Residue replacements in a nanobody designed against a DUF7662 protein

A helical glutamate, contacted by all three CDR loops of the starting nanobody, marked the site on the target, a DUF7662 domain-containing protein from Sphingomonadales. All structures and binding outcomes were predicted in silico, not measured.

Target sequence: MQEDQAMSKYQMLTQFLDEHRDDKVCMSFVSISELVEGGLPDSAFKHRPWWANRKDGSGSQNLAWQSVGWETKDVNMELDEVTFVRVSDPSPAKSATGAALSIAEAKAGLAANFGVPEDAIEIHIRG

Starting nanobody: EVQLVESGGGLVQAGGSLRLFCAASGFTFSNGAMAWLRQAPGKRREWVADIFPGGLTSYADSVKDRFTISRDNAKNTVSLQMNSLKPEDTAIYFCARRRRRGGRRDLSEDELYAYWGQGTQVTVSS

Predicted structure:
């Protein structure tokens, strides 16, 4: 289970990516830093691995983008830019959203929210 | 009750300017993206501009450098300054609130938005 504080710190970045209309966006580290509570740490500016995606269900800053189906694709440390892409196959990086839900539980919740039968819900996880 | 109310539309000659306003209520305005879209007669609704809570903006190529989107989180308003207007800018302009996609990719343009205003007409005469 990832820390609630880590998710809160990156909430605006997560929301930006989840609301973004395109499937690809290149952002400067400075622009990203303005979306992060307290700014990006120095290691984001200095170490390419800070931007790495994770597959194993554990996470920290990577869940800011992976929890909503995005991954880093290209990290340019000379220009201080990173490219995010929305992926076609969701990462099993974990129950990605913090609290664990089965697919059946997610369908039930969404069906209730939208007023449709559960079999009208199709969940796509791309991570 | 969620409301998005556009204003500021009207008739203007080509080369002129207009400023559109959108007043929002019934939801937390400051924590999500707002957008302007437009629909010309006989055409599909098209995206015009976005503004995100952090102030990041983006624009359709057809309006870039002529239109400026802005927001005032204290007043729950979004504005669109439209300069150097052309007859092809004639359309109903809609204010809209972005939807949280939950990672979905294959949404139609209209499905990207949770709430819509009723629109304001802009007519640009030659």
């Amino acid at each position: 289970m990832q820390e609630d504080q880590a998710m809160s710190k990156y909430q605006m970045l997560t929301q930006f990516l989840d609301e973004h209309r395109d499937d690809k966006v290149c952002m400067s580290f400075v622009s990203i830093s303005e979306l992060v509570e307290g700014g990006l740490p120095d290691s984001a500016f200095k170490h390419r691995p800070w931007w790495a995606n994770r597959k194993d269900g554990s996470g920290s800053q990577n869940l800011a983008w992976q929890s909503v189906g995005w991954e880093t694709k290209d990290v340019n440390m000379e220009l201080d830019e990173v490219t995010f892409v929305r992926v076609s196959d969701p990462s099993p990086a974990k129950s990605a959203t913090g609290a664990a839900l089965s697919i059946a539980e997610a369908k039930a919740g969404l069906a209730a929210n939208f007023g449709v039968p559960e079999d009208a819900i199709e969940i796509h996880i791309r991570g | 009750e969620v409301q998005l109310v556009e204003s500021g539309g009207g008739l203007v000659q080509a080369g002129g300017s207009l400023r559109l306003f959108c007043a929002a209520s019934g939801f937390t305005f400051s924590n999500g993206a707002m957008a302007w879209l437009r629909q010309a007669p006989g055409k599909r609704r098209e995206w015009v501009a976005d503004i995100f809570p952090g102030g990041l903006t983006s624009y359709a190529d057809s309006v870039k450098d002529r239109f400026t989107i802005s927001r005032d989180n204290a007043k729950n308003t979004v504005s669109l300054q439209m300069n150097s207007l052309k007859p092809e800018d004639t359309a109903i302009y809609f204010c809209a609130r972005r939807r949280r996609r939950g990672g979905r990719r294959d949404l139609s343009e209209d499905e990207l938005y949770a709430y819509w205003g009723q629109g304001t007409q802009v007519t640009v005469s030659s």

Numbering is sequential along each chain, not by an antibody scheme. The glutamate, target Glu19, lay between hydrophobic Phe16 and a charged region containing Asp18, Arg21 and Arg86. Each variant was made from and compared with the parent, the best design at that point.

(1) Predicted binding to the target after p.Phe52His/p.Arg105Phe: reduced. In the parent, Phe52 of CDR2 lay against target Phe16 and Glu19, while Arg105 of CDR3 touched target Arg86 and hydrogen-bonded to its backbone. The variant could not be placed reliably, and neither replacement could be singled out.

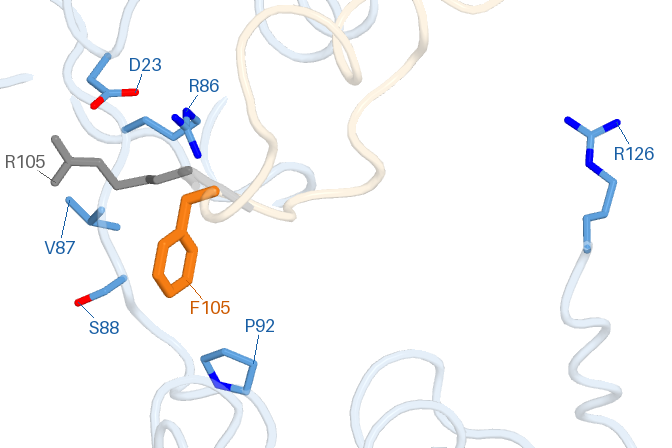
The p.Arg105Phe replacement, with the old side chain gray, the new one orange, and target residues including Asp23 and Arg86 blue. Each close-up shows one of several predicted models, with close polar atoms joined by dashes; the text goes by what most predictions agree on, which may be fewer bonds.

(2) The p.Gly32Lys/p.Phe52Leu variant was predicted to bind far worse. Binder Gly32, in CDR1, had only grazed target Glu19. No dependable complex emerged; lysine may have crowded the interface, or leucine may have covered target Phe16 less well than a ring.

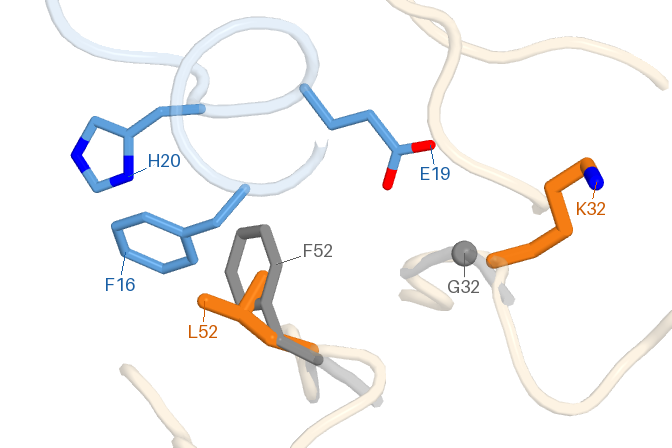
The p.Gly32Lys/p.Phe52Leu variant overlaid on the parent's pose, with target Phe16, Glu19 and His20.

(3) p.Ala33Phe/p.Gly102Arg: a far better predicted binder, and the new parent. In CDR1, Phe33 kept alanine's backbone hydrogen bond to target Glu19 and added packing against Phe16, Glu19 and His20. In CDR3, Arg102 simply retained glycine's backbone bond to target Asp18. Binder Phe52 left target Glu19 and gained Met12, Gln15 and Leu35, while binder Arg100 lost its Gln15 contact and Glu19 salt bridge. Greater hydrophobic burial was a plausible cause, although the replacements were not tested separately.

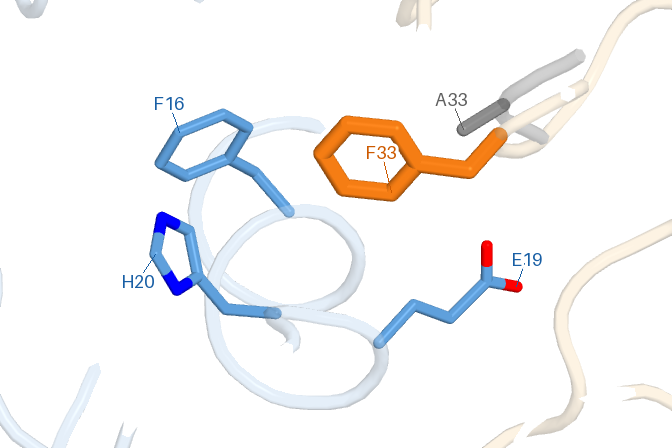
The p.Ala33Phe replacement beside target Phe16, Glu19 and His20.

(4) Computed binding after p.Phe29Ser: greatly reduced. Phe29 of CDR1 had made no lasting target contact, and the variant had no reliable pose, so contacts did not explain the loss. This phenylalanine commonly packs into a nanobody's own core and may have supported the loop.

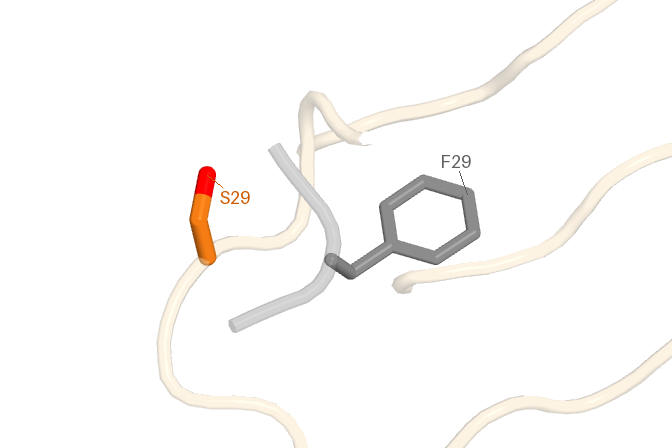
The p.Phe29Ser variant overlaid on the parent's pose, with no target residue near enough to draw.

(5) The p.Leu112Glu variant bound worse in the prediction. Leu112 of CDR3 had rested against target Arg21, and glutamate formed a salt bridge there instead. However, binder Glu109 lost its own bridge to Arg21, and binder Arg98 and Arg101 lost packing against target Glu19 and Arg86, respectively. The new charge apparently displaced an existing pair at the cost of packing.

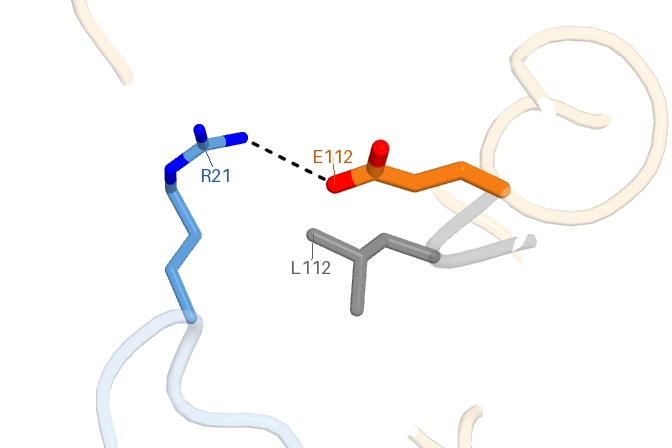
The p.Leu112Glu replacement beside target Arg21.

(6) p.Arg99Lys/p.Tyr113Phe: a far worse binder, as modelled. In CDR3, Arg99 had brushed target Asp18 and Glu19, and Tyr113 had brushed target Arg21. Both replacements were conservative, yet the variant's placement was uncertain. Such faint contacts did not account for the loss.

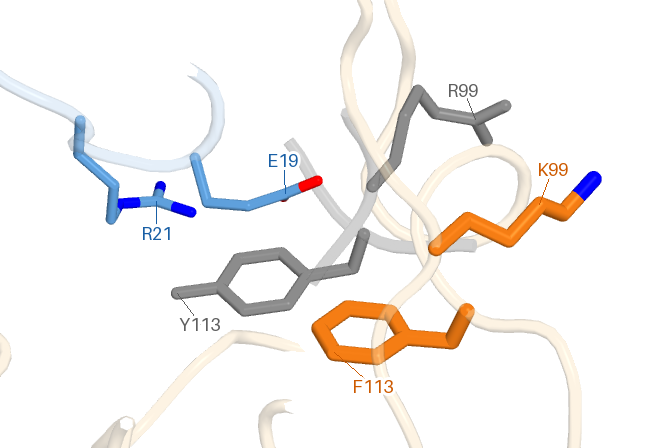
The p.Arg99Lys/p.Tyr113Phe replacements with target Glu19 and Arg21.

(7) Expected binding after p.Phe52Trp/p.Arg101Lys: sharply reduced. Binder Phe52 had sat among target Met12, Gln15, Phe16 and Leu35. Arg101 of CDR3 had bonded to the backbones of target Asp18 and Arg21, paired with Asp23 and lain against Arg86. No trustworthy pose resulted. Tryptophan may have been too large, or lysine unable to reproduce arginine's spread of hydrogen bonds.

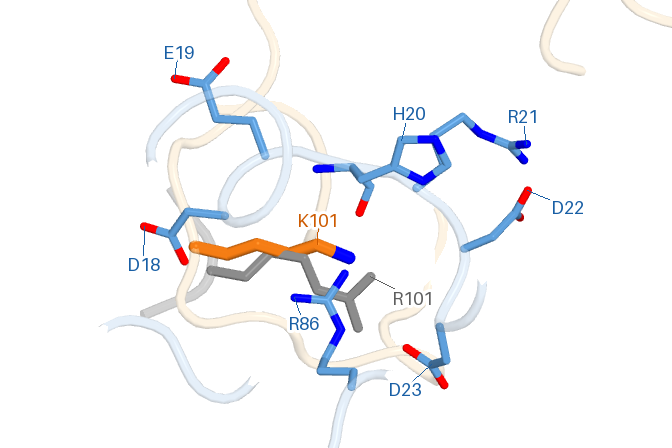
The p.Arg101Lys replacement overlaid on the parent's pose, with target residues including Asp18, Arg21, Asp23 and Arg86.

(8) The p.Arg99Tyr/p.Glu109Tyr variant was computed to bind far worse. It adopted a different pose. Binder residue 99, formerly near target Asp18 and Glu19, now lay against target Ala108 and Ala112. Residue 109, also in CDR3, exchanged its salt bridge with target Arg21 for packing against His20 and Arg21 and hydrogen bonds to Arg86 and the His20 backbone. These contacts apparently did not compensate for the original arrangement.

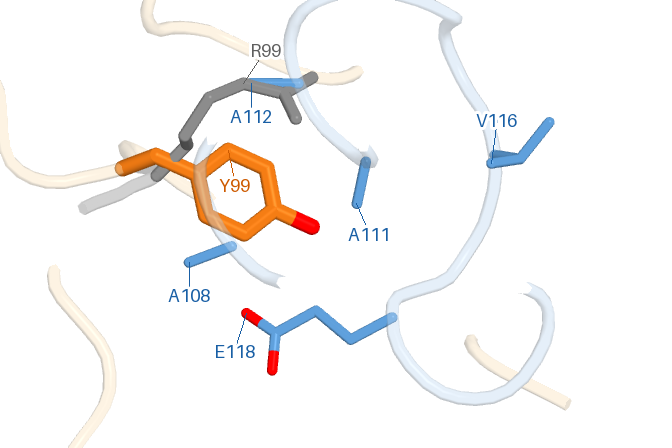
The p.Arg99Tyr replacement, with the parent overlaid on the new pose and target residues including Ala108 and Ala112.

(9) p.Gly32Lys/p.Phe52Leu, now on the Phe33-containing parent: a far worse predicted binder. Binder Gly32 had skimmed target Gln15 and Glu19, and Phe52 had occupied the patch around target Phe16. Again no credible complex formed, suggesting that the altered parent had not made this pair tolerable.

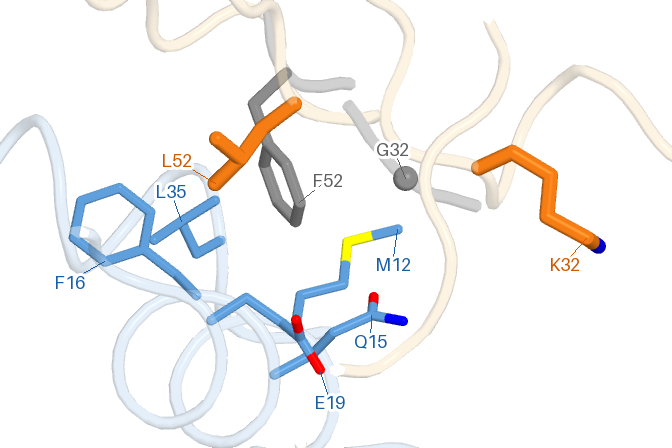
The p.Gly32Lys/p.Phe52Leu replacements with target Met12, Gln15, Phe16, Glu19 and Leu35.

(10) Predicted binding after p.Gly54Pro: improved, making this variant the parent. Gly54 of CDR2 had lacked a persistent contact, whereas proline lightly touched target Glu34 and Leu35. Binder Asn31 also gained packing against target Met12. Proline restricts the backbone and may have steadied the loop beside this hydrophobic surface.

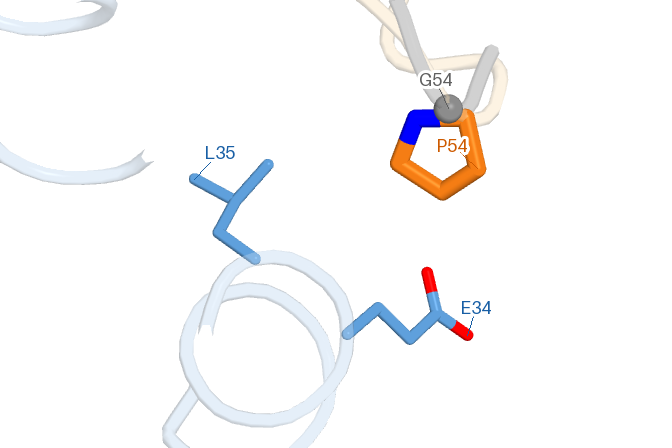
The p.Gly54Pro replacement beside target Glu34 and Leu35.

(11) The p.Phe33Pro/p.Glu111Asp variant was expected to bind far worse. Binder Phe33 had covered target Phe16, Glu19 and His20, while Glu111 of CDR3 had no regular target partner. The variant could not be positioned with confidence. Proline lacks both an aromatic ring and a backbone NH, making it the likelier cause, though it was not tested alone.

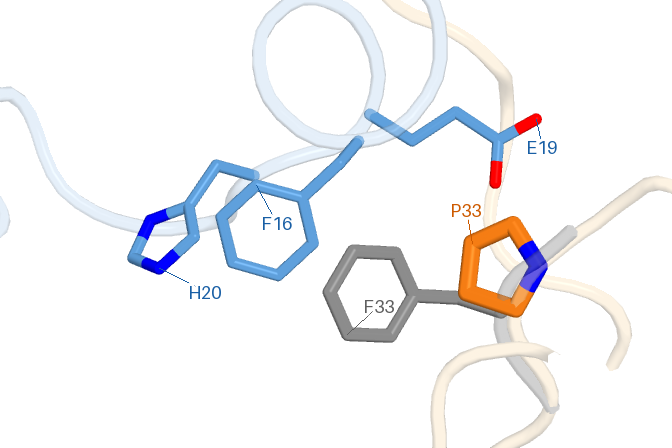
The p.Phe33Pro replacement overlaid on the parent's pose, with target Phe16, Glu19 and His20.

(12) p.Ser30Lys/p.Thr57Ala: essentially no change in predicted binding, so the parent was kept. Ser30 of CDR1 had just reached target Met12, whereas lysine made no sustained contact, nor did either residue at CDR2 position 57. A salt bridge between binder Arg97 and target Glu19 disappeared without evident cost.

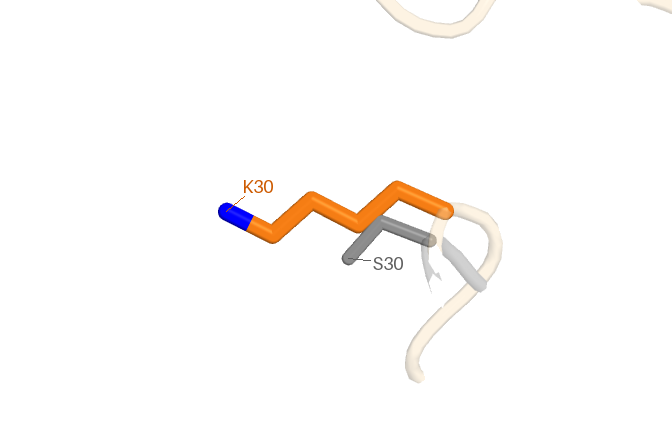
The p.Ser30Lys replacement, with no target residue near enough to draw.

(13) Modelled binding after p.Pro53Ser/p.Thr57Ala: improved, and both replacements were carried forward. In CDR2, Pro53 had pressed against target Met12, while serine only grazed target Leu35; position 57 remained out of contact. The contacts did not explain the gain, although serine may have relaxed a loop holding two consecutive prolines.

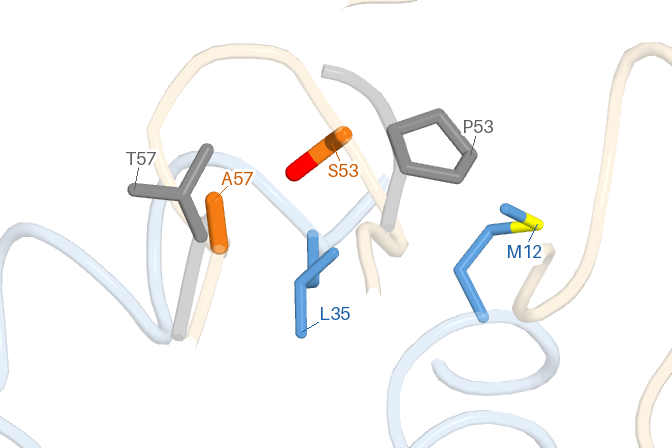
The p.Pro53Ser/p.Thr57Ala replacements with target Met12 and Leu35.

(14) The p.Phe52Asn variant was predicted to bind far worse. The binder's ring had contacted target Met12, Gln15, Phe16 and Leu35, and with asparagine no reliable pose remained. This single replacement suggested that a small polar amide could not cover the largely nonpolar patch.

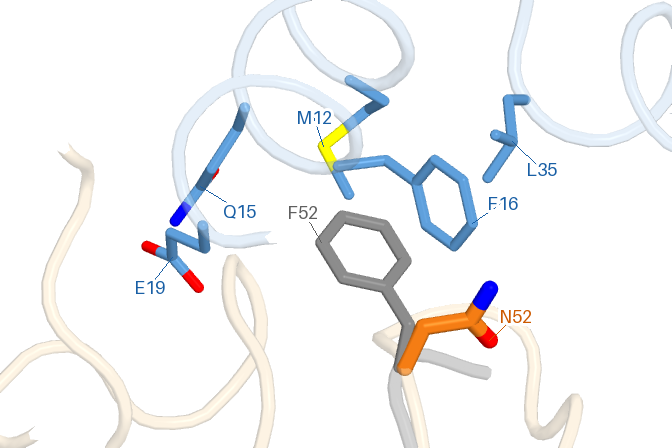
The p.Phe52Asn variant overlaid on the parent's pose, with target Met12, Gln15, Phe16, Glu19 and Leu35.

(15) p.Phe52Tyr/p.Arg100His: a far worse binder, as computed. Binder Tyr52 kept target Phe16 and Leu35 and hydrogen-bonded to the Met12 backbone, but no longer packed against Met12 or Gln15. In CDR3, His100 touched target Gln15 and bonded to Glu19, forfeiting arginine's salt bridge with Asp18. Binder Arg101 gained other contacts but lost its backbone bond to Asp18. Either a hydroxyl in the hydrophobic patch or less positive charge beside the acidic pair could have been responsible.

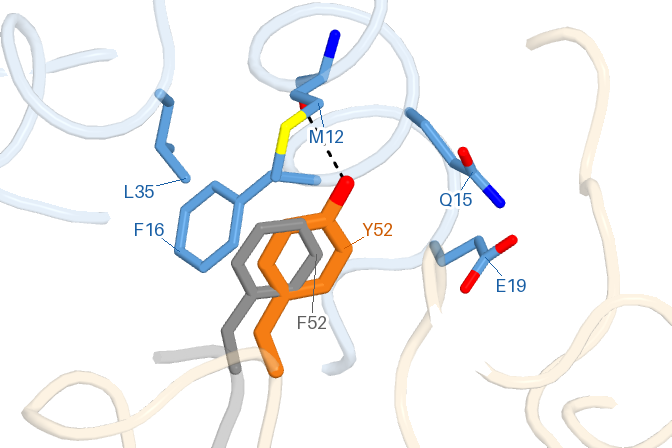
The p.Phe52Tyr replacement among target Met12, Gln15, Phe16, Glu19 and Leu35.

(16) Predicted binding after p.Gly32Lys/p.Leu112Trp: greatly reduced. Binder Lys32, like glycine, only brushed target Glu19, and binder Trp112 lost leucine's contact with target Arg21. Binder Arg101 and Arg102 lost their backbone bonds to target Asp18, and binder Arg97 its bridge to Glu19. Added bulk at either position may have dislodged CDR3.

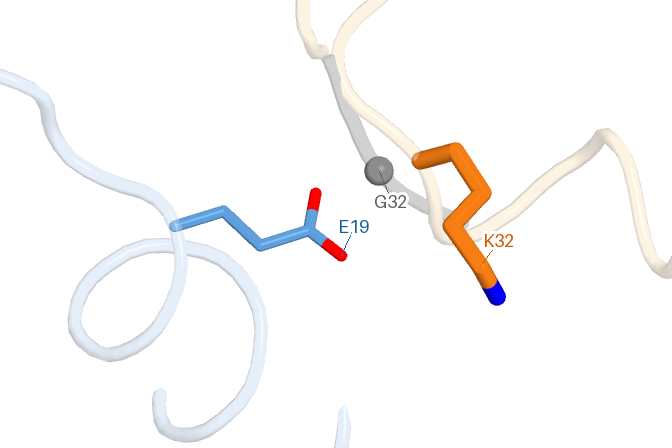
The p.Gly32Lys replacement near target Glu19, with the parent overlaid on the new pose.

(17) The p.Phe33Arg variant was modelled as binding far worse. Like phenylalanine, binder Arg33 lay against target Phe16 and Glu19, and it added hydrogen bonds to their backbones and to His20. However, packing against His20 disappeared, as did the links from binder Arg97, Arg101 and Leu112 to target Glu19, Asp18 and Arg21, respectively. A neutral ring probably suited this spot better than another charge beside the arginine-rich CDR3.

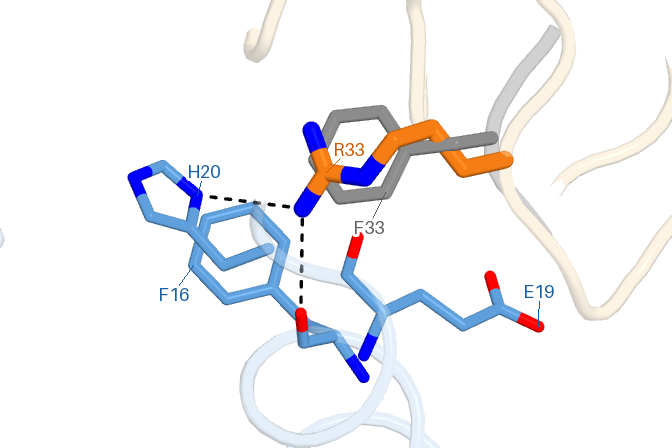
The p.Phe33Arg replacement beside target Phe16, Glu19 and His20.

The best design overall was variant 13, carrying p.Ala33Phe/p.Pro53Ser/p.Gly54Pro/p.Thr57Ala/p.Gly102Arg. It was predicted to bind far better than the starting nanobody, with a confidently modelled interface.

Final nanobody: EVQLVESGGGLVQAGGSLRLFCAASGFTFSNGFMAWLRQAPGKRREWVADIFSPGLASYADSVKDRFTISRDNAKNTVSLQMNSLKPEDTAIYFCARRRRRRGRRDLSEDELYAYWGQGTQVTVSS

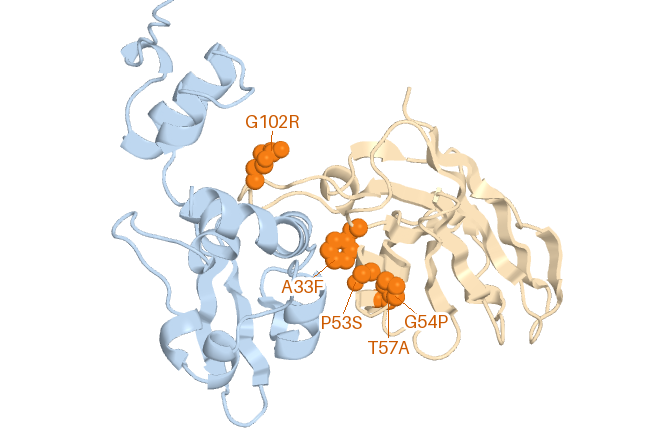
The final complex, with the target pale blue, the binder pale orange and side chains differing from the start as orange spheres.

The predictions favored a binder that covered the target's Met12, Phe16 and Leu35 patch with nonpolar side chains: phenylalanine at positions 33 and 52, accompanied by Leu56. They also favored proline at 54, and Ser53 together with Ala57. On the charged side, the preferred design met target Asp18, Glu19 and Asp23 with CDR3 arginines at 97, 98, 100 and 105 and backbone bonds from 101 and 102. It held target Arg21 with one acid, binder Glu109, and the hydrophobic Trp47 and Leu112.

The predictions disfavored serine at binder position 29, arginine at 33, asparagine at 52 and glutamate at 112. Every other replacement of Phe52, and every variant carrying Lys32 or lacking Arg99, also fared worse, though always alongside a second replacement. New hydrogen bonds or salt bridges were not favored where they cost both packing and established CDR3 contacts.